The target was a (2Fe-2S)-binding protein from Pseudomonadota.

Target sequence: MTKRTIVLMALAEVPVDRGRQCKVEGLDLALFRIGDAAYAIADSCPHQGASLANGKLQGALVSCPAHGLKFDVRTGCSSVSAELRTGNYPVRVIDGQIVLDIEEPQPQGVKEC

Starting antibody Fv, heavy chain (HC) and light chain (LC) each numbered sequentially: VH: EVQLVQSGAEVKKPGSSVKVSCKASGGTFSDSYISWVRQAPGQGLEWMGGINVDFGTTNYAQKFQGRVTITADESTSTAYMELSSLRSEDTAVYYCARESFDLDVPSVSWGQGTLVTVSS VL: NFMLTQPHSVSESPGKTVTISCTRSSGSGKLILFYWYQQRPGSAPTTVIYRNSQRPSGVPDRFSGSIDSSSNSASLTISGLKTEDEADYYCQSLPLSSPEYVFGGGTKLTVL

The predicted pose of the binder on its target:
């Protein structure tokens, strides 16, 4: 397996009271900033698909803009049901930039599968 | 403690439309979801639809899809529900209910209700 | 679609405890939020439980809500019953599979 690092955006581009949508490599992500840290979860609310990046962020909890379901942006977990979970994508902040590591299959002659 | 005040009772003919207002006072209107719920005489509560007041995103019960329109006006702190093509079975008390999304002031408040009578 | 089933009526003596159930009537789809409302005759509903188990300010702690996700159900429990608790009680839920809230049929609580 070979890892690739993708620069998503500057941390400064992410609002402090909501998220910022980011589409990369077929992923639709919601990016959040808490202090100097960044977090990424899948943008689509697992209930009915509303954009979590457009929700209000209070502490580590974002409110889905459809029905106000709360998700912890650090984990993608819902506050009300273990079955409500969005994808969590660990990101890092390097020199003020939010970066995502993606694992890719090796070229055909070195495939891990 | 937001108070929800609804518009007054209405008498309507079949085939017409009604628009009921729900004004929030004594608190904030934003960061909330407004539901419209009706109750026919002697019957239980029936959810019609709702709106996120900040984003204008709506959801409607399938039964009312195509006949109901829910809107919100942040500048006046007022939500509206319009029901078209009225029939006698639409005679009911119509309520608005507001759920706050604010973690510091969580609440669900109800308006006083608006009687809509549909008769010829 | 589905219905939320509540007992049509329940009764109990002052000072005792009553539990009102709210269960999905058919299917195995998950319910992710439950609310409980009290309605006295001639009055608008008021909220006694929201988002499964939370009490609005001003609701006595003798009102409690619980959920059982294995049986797709919720319960409203009222301890230390008072005559003022006599009312109709409605549950409301948001299913995982639908953007539509659904109400139960209501339960008439009589305090004898």
């Amino acid at each position: 397996m070979t890892k690739r690092t993708i620069v998503l955006m500057a941390l400064a581009e992410v609002p402090v009271d909501r998220g910022r949508q980011c589409k990369v490599e077929g992923l639709d992500l919601a990016l959040f900033r808490i202090g100097d840290a960044a977090y990424a979860i899948a943008d689509s609310c697992p209930h009915q698909g509303a954009s979590l990046a457009n929700g209000k962020l209070q502490g580590a909890l974002v409110s889905c803009p459809a029905h106000g379901l709360k998700f912890d942006v650090r984990t993608g977990c819902s506050s009300v049901s273990a079955e409500l979970r969005t994808g969590n994508y660990p990101v890092r902040v390097i020199d003020g930039q939010i970066v995502l590591d993606i694992e890719e299959p090796q070229p055909q002659g070195v495939k891990e599968c | 403690e937001v108070q929800l005040v609804q518009s007054g009772a209405e008498v309507k003919k079949p085939g017409s439309s009604v628009k009921v207002s729900c004004k929030a006072s004594g608190g904030t209107f934003s960061d909330s979801y407004i539901s419209w719920v009706r109750q026919a005489p002697g019957q239980g509560l029936e959810w019609m639809g709702g709106i996120n007041v900040d984003f204008g995103t709506t959801n409607y019960a399938q039964k009312f899809q195509g006949r109901v329109t829910i809107t919100a006006d942040e500048s006046t702190s007022t939500a509206y529900m319009e029901l078209s093509s009225l029939r006698s079975e639409d005679t009911a008390v119509y309520y608005c209910a507001r759920e706050s999304f604010d973690l510091d002031v969580p609440s669900v408040s109800w308006g006083q209700g608006t009687l809509v009578t549909v008769s010829s | 679609n589905f219905m939320l089933t509540q007992p049509h009526s329940v009764s109990e003596s002052p000072g005792k405890t009553v539990t009102i159930s709210c269960t999905r009537s058919s299917g195995s789809g998950k319910l992710i939020l439950f609310y409980w409302y009290q309605q006295r005759p001639g009055s608008a509903p008021t909220t006694v439980i929201y988002r499964n188990s939370q009490r609005p300010s001003g609701v006595p702690d003798r009102f409690s809500g619980s959920i059982d996700s294995s049986s797709n159900s919720a319960s409203l429990t009222i301890s230390g019953l008072k005559t003022e608790d006599e009312a109709d009680y409605y549950c409301q839920s948001l299913p995982l599979s639908s953007p539509e809230y659904v109400f139960g049929g209501g339960t008439k609580l009589t305090v004898l």

Every structure and binding effect described here was predicted by computer, not measured.

Due to HC Asp102Glu, HC Asp104Phe and LC Arg51Asn, the predicted interaction was reinforced. LC Arg51 had hydrogen-bonded to the backbone of target His67 and Gly68, whereas the shorter asparagine rested against target Val80, whose backbone gained a bond from LC Asn52. Both HC aspartates had only grazed target Gln58, and their successors made no lasting contact. Elsewhere, HC Phe55 reached target Gly55 and HC Asn59 reached target His67. No single replacement could be credited, and all three went into the new parent.

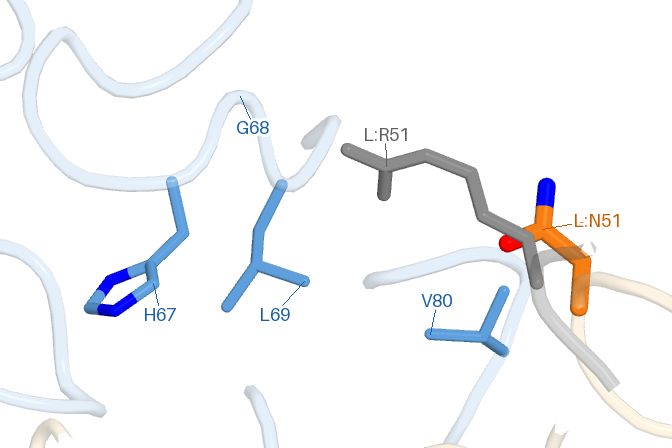
LC Arg51Asn near target His67, Gly68, Leu69 and Val80, with the old side chain gray, the new one orange and target residues blue. The close-ups each come from a single predicted structure, whose polar contacts are dashed; the text counts only contacts that most of the models share.

Bearing LC Pro99Thr, the binder was predicted to bind less strongly. Threonine still lay against target Gln48, but the backbone hydrogen bond to target His67 disappeared, as did the one from HC Phe101 to target Lys70. Proline restricts its own backbone and may have helped shape this loop, and it was kept.

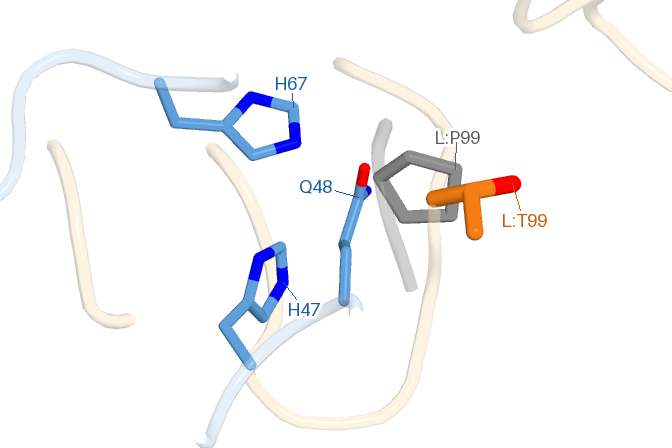
LC Pro99Thr beside target His47, Gln48 and His67.

Adding LC Tyr101Arg to the parent was expected to make binding much weaker. Tyrosine had packed against target His67, which arginine hardly reached. LC Leu96 and LC Pro99 also lost their backbone bonds to target Gln48 and His67, suggesting that the flexible, charged side chain unsettled the surrounding loop.

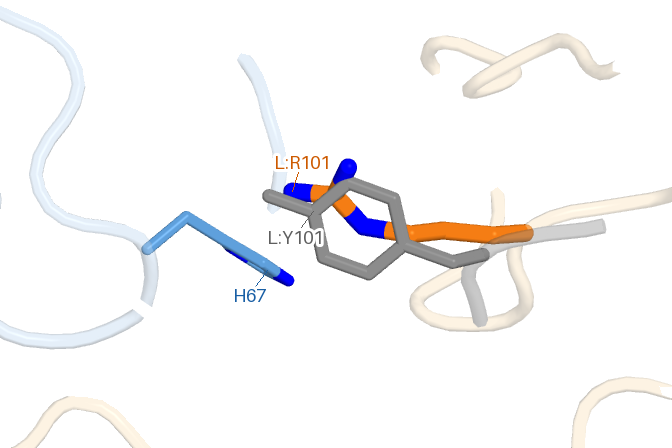
LC Tyr101Arg beside target His67.

Due to HC Phe101Leu, the modelled interaction was strengthened, and this variant became the parent. Leucine kept the packing on target Gly68 and the backbone bond to target Lys70, while both this position and LC Tyr101 stopped packing against target His67. A smaller hydrophobic residue may have fitted more comfortably, but the contacts alone did not explain the gain.

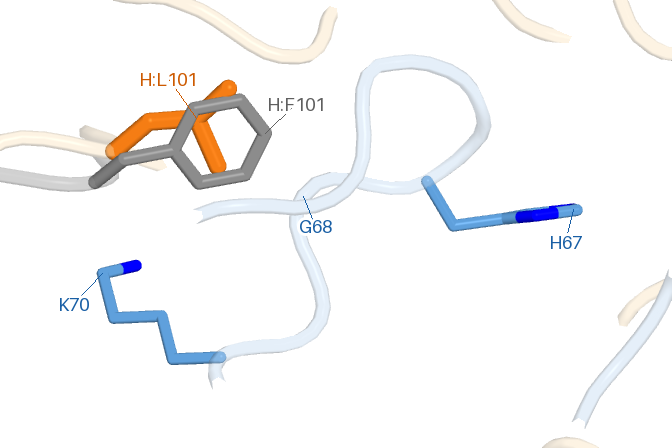
HC Phe101Leu with target His67, Gly68 and Lys70.

Bearing HC Tyr33Thr, LC Ser97Thr and LC Tyr101Gln, the binder was predicted to bind far less strongly. In the parent, HC Tyr33 leaned on target His67, while LC Ser97 and LC Tyr101 only brushed target Gln48 and His67, respectively. The variant could not be placed reliably, so removing aromatic rings around that histidine was only a plausible cause.

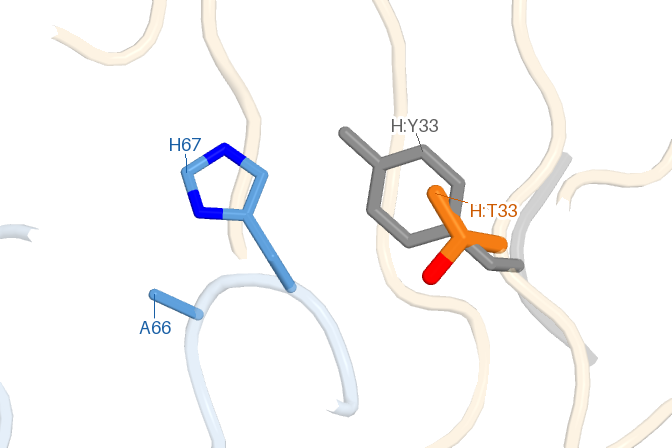
HC Tyr33Thr with target Ala66 and His67.

Adding HC Phe104Asp, LC Asn51Arg and LC Pro99Thr was expected to weaken binding greatly. HC position 104 still had no stable contact, and the restored LC Arg51 traded target Val80 for a bond to the backbone of target His67. LC Thr99 kept its backbone bond to that histidine this time, and some packing was even added. The contacts did not account for the drop, although the threonine had already been unfavorable alone.

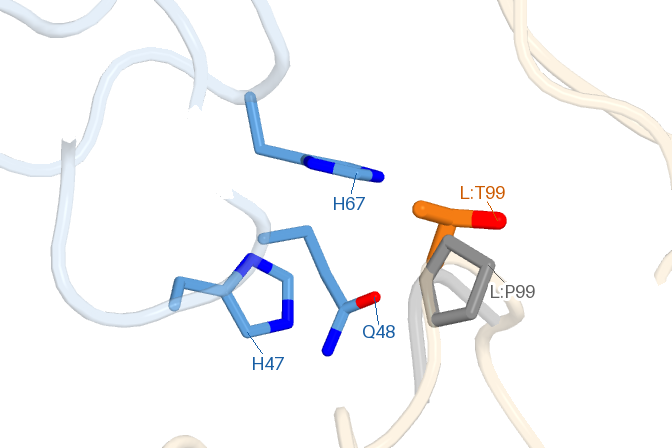
LC Pro99Thr among target His47, Gln48 and His67.

With HC Asn59Leu, the computed interaction was essentially undisturbed. Leucine gave up hydrogen bonds to target His67 and the backbone of target Ala66 but still packed on the histidine, as LC Tyr101 now did again. Those bonds therefore seemed dispensable, or offset by packing. The parent kept asparagine.

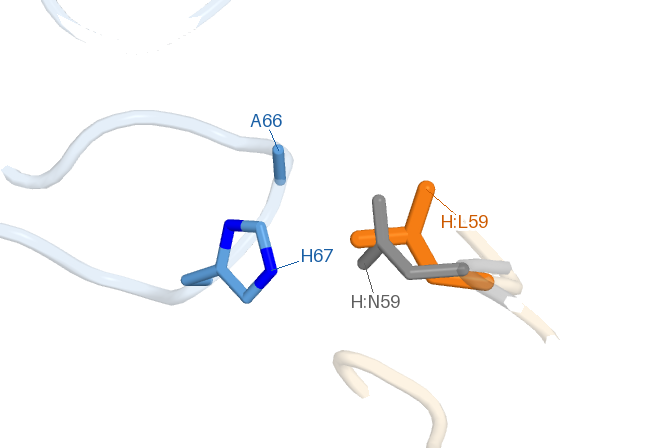
HC Asn59Leu next to target Ala66 and His67.

Bearing HC Asn52Trp, HC Leu101Gln and HC Glu102Asn, the binder was predicted to hold the target less strongly. Tryptophan spread over target Ser63, Cys64, Pro65 and Gly68 but lost asparagine's bond to the backbone of that proline. Glutamine bonded to target Gln58 and Lys70 without packing on target Gly68, and HC position 102 stayed peripheral. HC Tyr33 also came off target His67. Either crowding by the indole or the lost leucine could have been responsible.

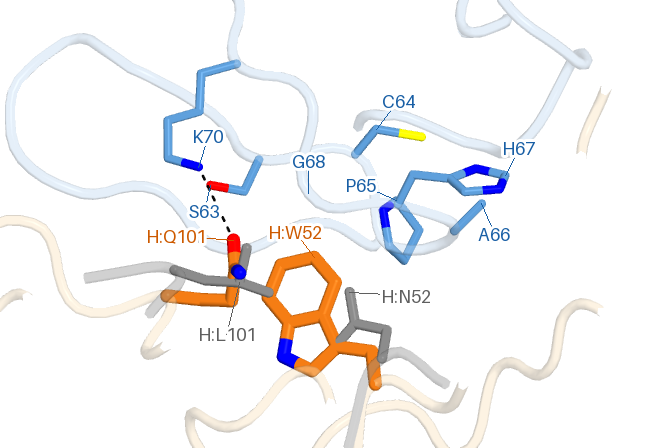
HC Asn52Trp and HC Leu101Gln with target Ser63 through Gly68 and Lys70.

Adding LC Leu33Phe was expected to make binding about the same. The ring kept leucine's contact with target Val80 and extended to target Leu69. This hydrophobic patch apparently had room for a larger residue without rewarding it, and the parent was unchanged.

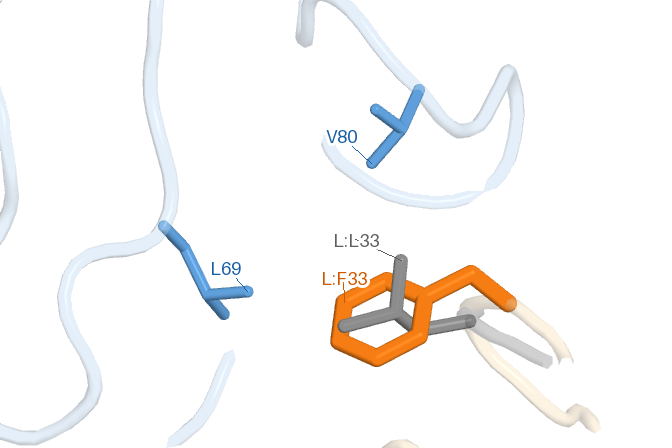
LC Leu33Phe beside target Leu69 and Val80.

Due to HC Asn59Tyr, LC Ile32Asn and LC Pro99His, the predicted interaction was severely undermined. HC Asn59 had engaged target Ala66 and His67, LC Ile32 had covered target His47 and Leu84, and LC Pro99 had held target Gln48 and His67. No trustworthy arrangement emerged for the variant. Losing the proline or making a hydrophobic contact polar could each have contributed.

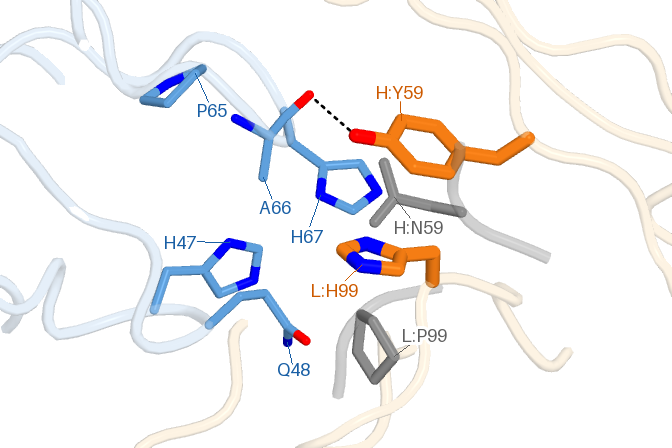
HC Asn59Tyr and LC Pro99His with target His47, Gln48, Pro65, Ala66 and His67.

Bearing HC Leu103Ile, LC Ile32Leu and LC Leu33Phe, the binder was predicted to bind more strongly. HC Ile103 kept the packing on target Gln58 and Leu61, adding contact with target Lys70 and a backbone bond to target Gln58. LC Leu32 retained target His47 and Leu84 and gained packing and a backbone bond with target Ser81. LC Phe33 again covered target Leu69 and Val80. Since phenylalanine alone had been neutral, the gain probably involved one or both isomer swaps, which changed branching while preserving hydrophobicity. All three replacements entered the parent.

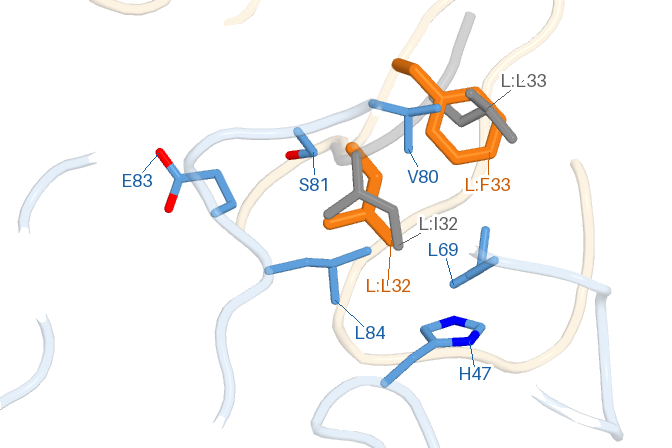
LC Ile32Leu and LC Leu33Phe with target His47, Leu69, Val80, Ser81, Glu83 and Leu84.

Adding HC Leu101Asn, HC Ile103Tyr and LC Leu96Arg was expected to make binding much weaker. Asparagine merely skimmed target Gln58, Gly68 and Lys70, where leucine had supplied packing and backbone bonds. Tyrosine stayed on target Gln58 and Leu61 but lost its backbone bond and the contact with target Lys70. Arginine's new bond to the backbone of target Glu83 evidently did not compensate.

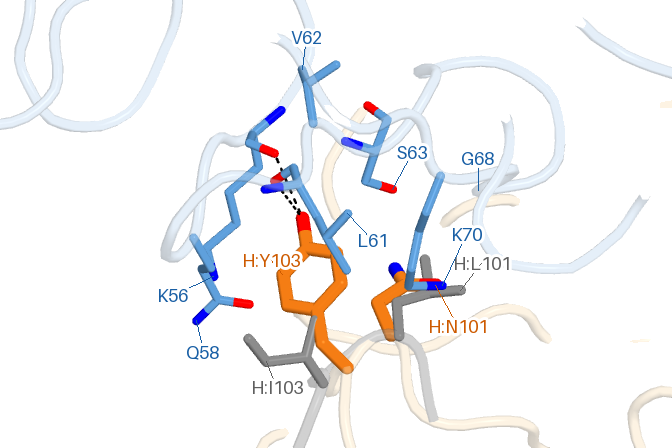
HC Ile103Tyr and HC Leu101Asn near target Gln58, Leu61, Gly68 and Lys70.

Due to HC Ile103Trp, the modelled interaction was undermined. Tryptophan packed on target Gln58, Leu61 and Lys70 just as isoleucine had, but HC positions 101 and 103 both lost their backbone bonds to that glutamine. The bulky ring may have held the loop's backbone out of position.

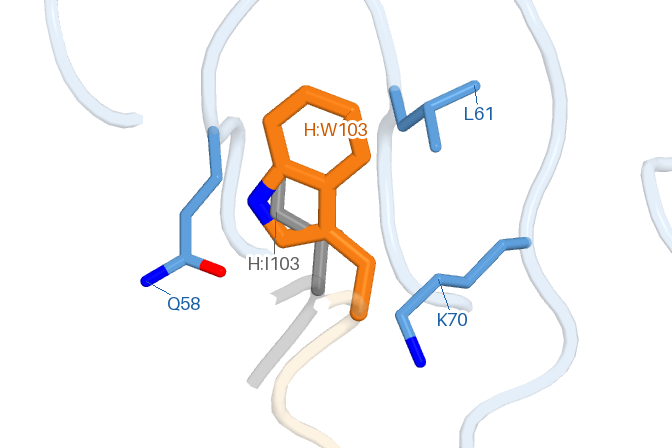
HC Ile103Trp beside target Gln58, Leu61 and Lys70.

Bearing HC Tyr33Ser, the binder was predicted to bind far less strongly. Tyrosine had rested on target His67, whereas serine found no stable partner. HC Asn52 also stopped packing on target Pro65, and HC Leu101 lost its contacts with target Gln58 and Gly68. The ring thus appeared to brace its neighbors as well as touch the target.

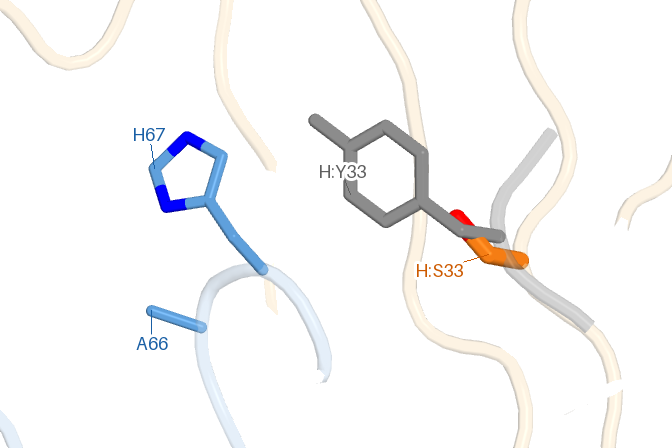
HC Tyr33Ser near target Ala66 and His67.

Adding HC Leu101Asp was expected to make binding weaker. Aspartate formed a salt bridge with target Lys70 and a hydrogen bond to target Ser63. However, leucine's backbone bonds and its packing on target Gly68 vanished, as did the bond from HC Ile103 to target Gln58. The ion pair probably could not repay those losses and the cost of stripping water from a carboxylate.

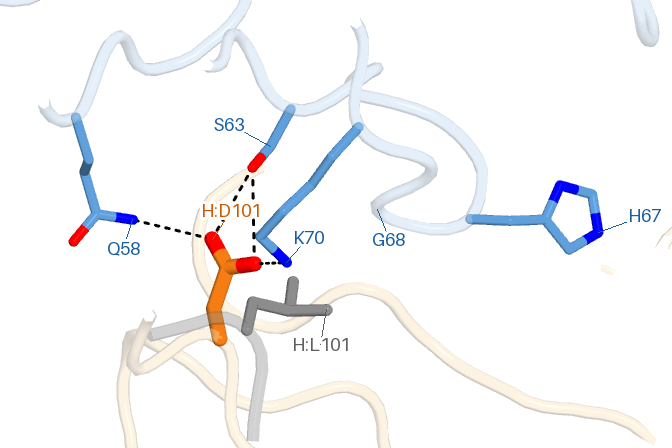
HC Leu101Asp with target Gln58, Ser63, His67, Gly68 and Lys70.

Due to HC Ile34Val, HC Ser100Asp and HC Leu101Phe, the computed interaction was badly undermined. The first two positions had no steady hold on the target before or after. Phenylalanine still covered target Gly68, but the loop's backbone bonds to target Gln58 and Lys70 were lost. This agreed with the earlier preference for leucine, though the other replacements may have distorted the loop indirectly.

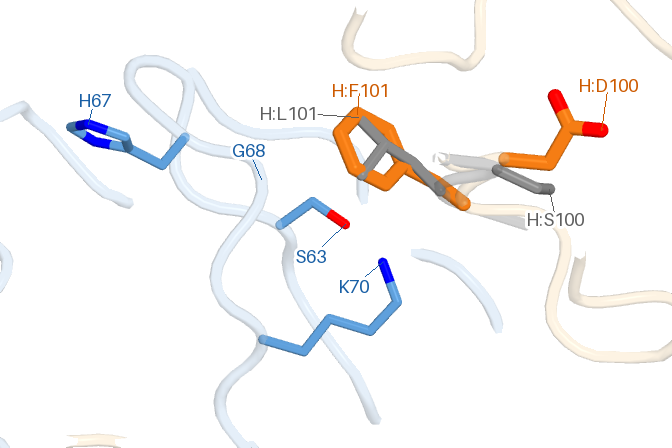
HC Leu101Phe and HC Ser100Asp with target Ser63, His67, Gly68 and Lys70.

Bearing HC Leu101Val, LC Phe33Asp and LC Leu96Glu, the binder was predicted to bind much less strongly. The parent's residues had engaged target Gln58, Gly68 and Lys70, target Leu69 and Val80, and target Gln48, respectively. The variant's placement was too uncertain to assign new contacts. A carboxylate facing the hydrophobic target Leu69 and Val80 seemed a likely liability, but its effect was not isolated.

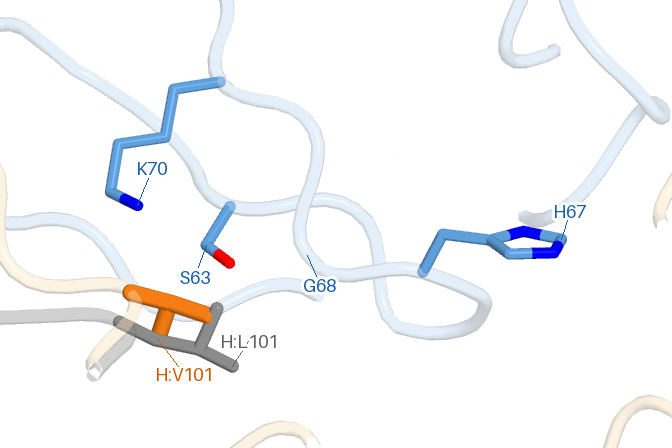
HC Leu101Val laid onto the parent's pose, with target Ser63, His67, Gly68 and Lys70.

The best design overall carried HC Phe101Leu, Asp102Glu, Leu103Ile and Asp104Phe, together with LC Ile32Leu, Leu33Phe and Arg51Asn. It was predicted to bind far better than the starting antibody, with a confidently modelled interface.

Its sequence was: VH: EVQLVQSGAEVKKPGSSVKVSCKASGGTFSDSYISWVRQAPGQGLEWMGGINVDFGTTNYAQKFQGRVTITADESTSTAYMELSSLRSEDTAVYYCARESLEIFVPSVSWGQGTLVTVSS VL: NFMLTQPHSVSESPGKTVTISCTRSSGSGKLLFFYWYQQRPGSAPTTVIYNNSQRPSGVPDRFSGSIDSSSNSASLTISGLKTEDEADYYCQSLPLSSPEYVFGGGTKLTVL

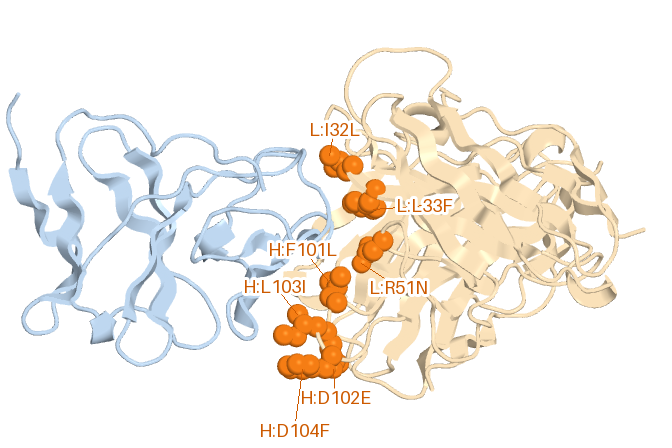
The whole final complex, with the target pale blue, the binder pale orange and side chains that differ from the start as orange spheres.

The predictions favored a binder that surrounded target His47 and His67 and made backbone hydrogen bonds to target Gln58 and Lys70. Single replacements gave the clearest support for the aromatic HC Tyr33 on target His67, the medium-sized aliphatic HC Leu101 on target Gly68, and the rigid LC Pro99 beside target Gln48. They also favored isoleucine over tryptophan at HC position 103 and tyrosine over arginine at LC position 101.

Less directly, they favored hydrophobic residues at LC positions 32 and 33, facing target His47, Leu69, Val80 and Leu84. HC position 59 accepted either asparagine or leucine. The final model also included HC Asn52 and HC Phe55 on target Pro65, backbone bonds from LC Pro95, Leu96 and Ser98 to target His47 and Gln48, and salt bridges from HC Asp31 and Asp54 to target Lys56 and Arg18, though none of these was tested alone.

The predictions argued against shrinking HC Tyr33, putting charge or bulky rings at HC position 101, and enlarging HC Ile103. Extra side-chain contacts, even a salt bridge, did not pay when the loop carrying HC positions 101 and 103 lost its backbone bonds to the target.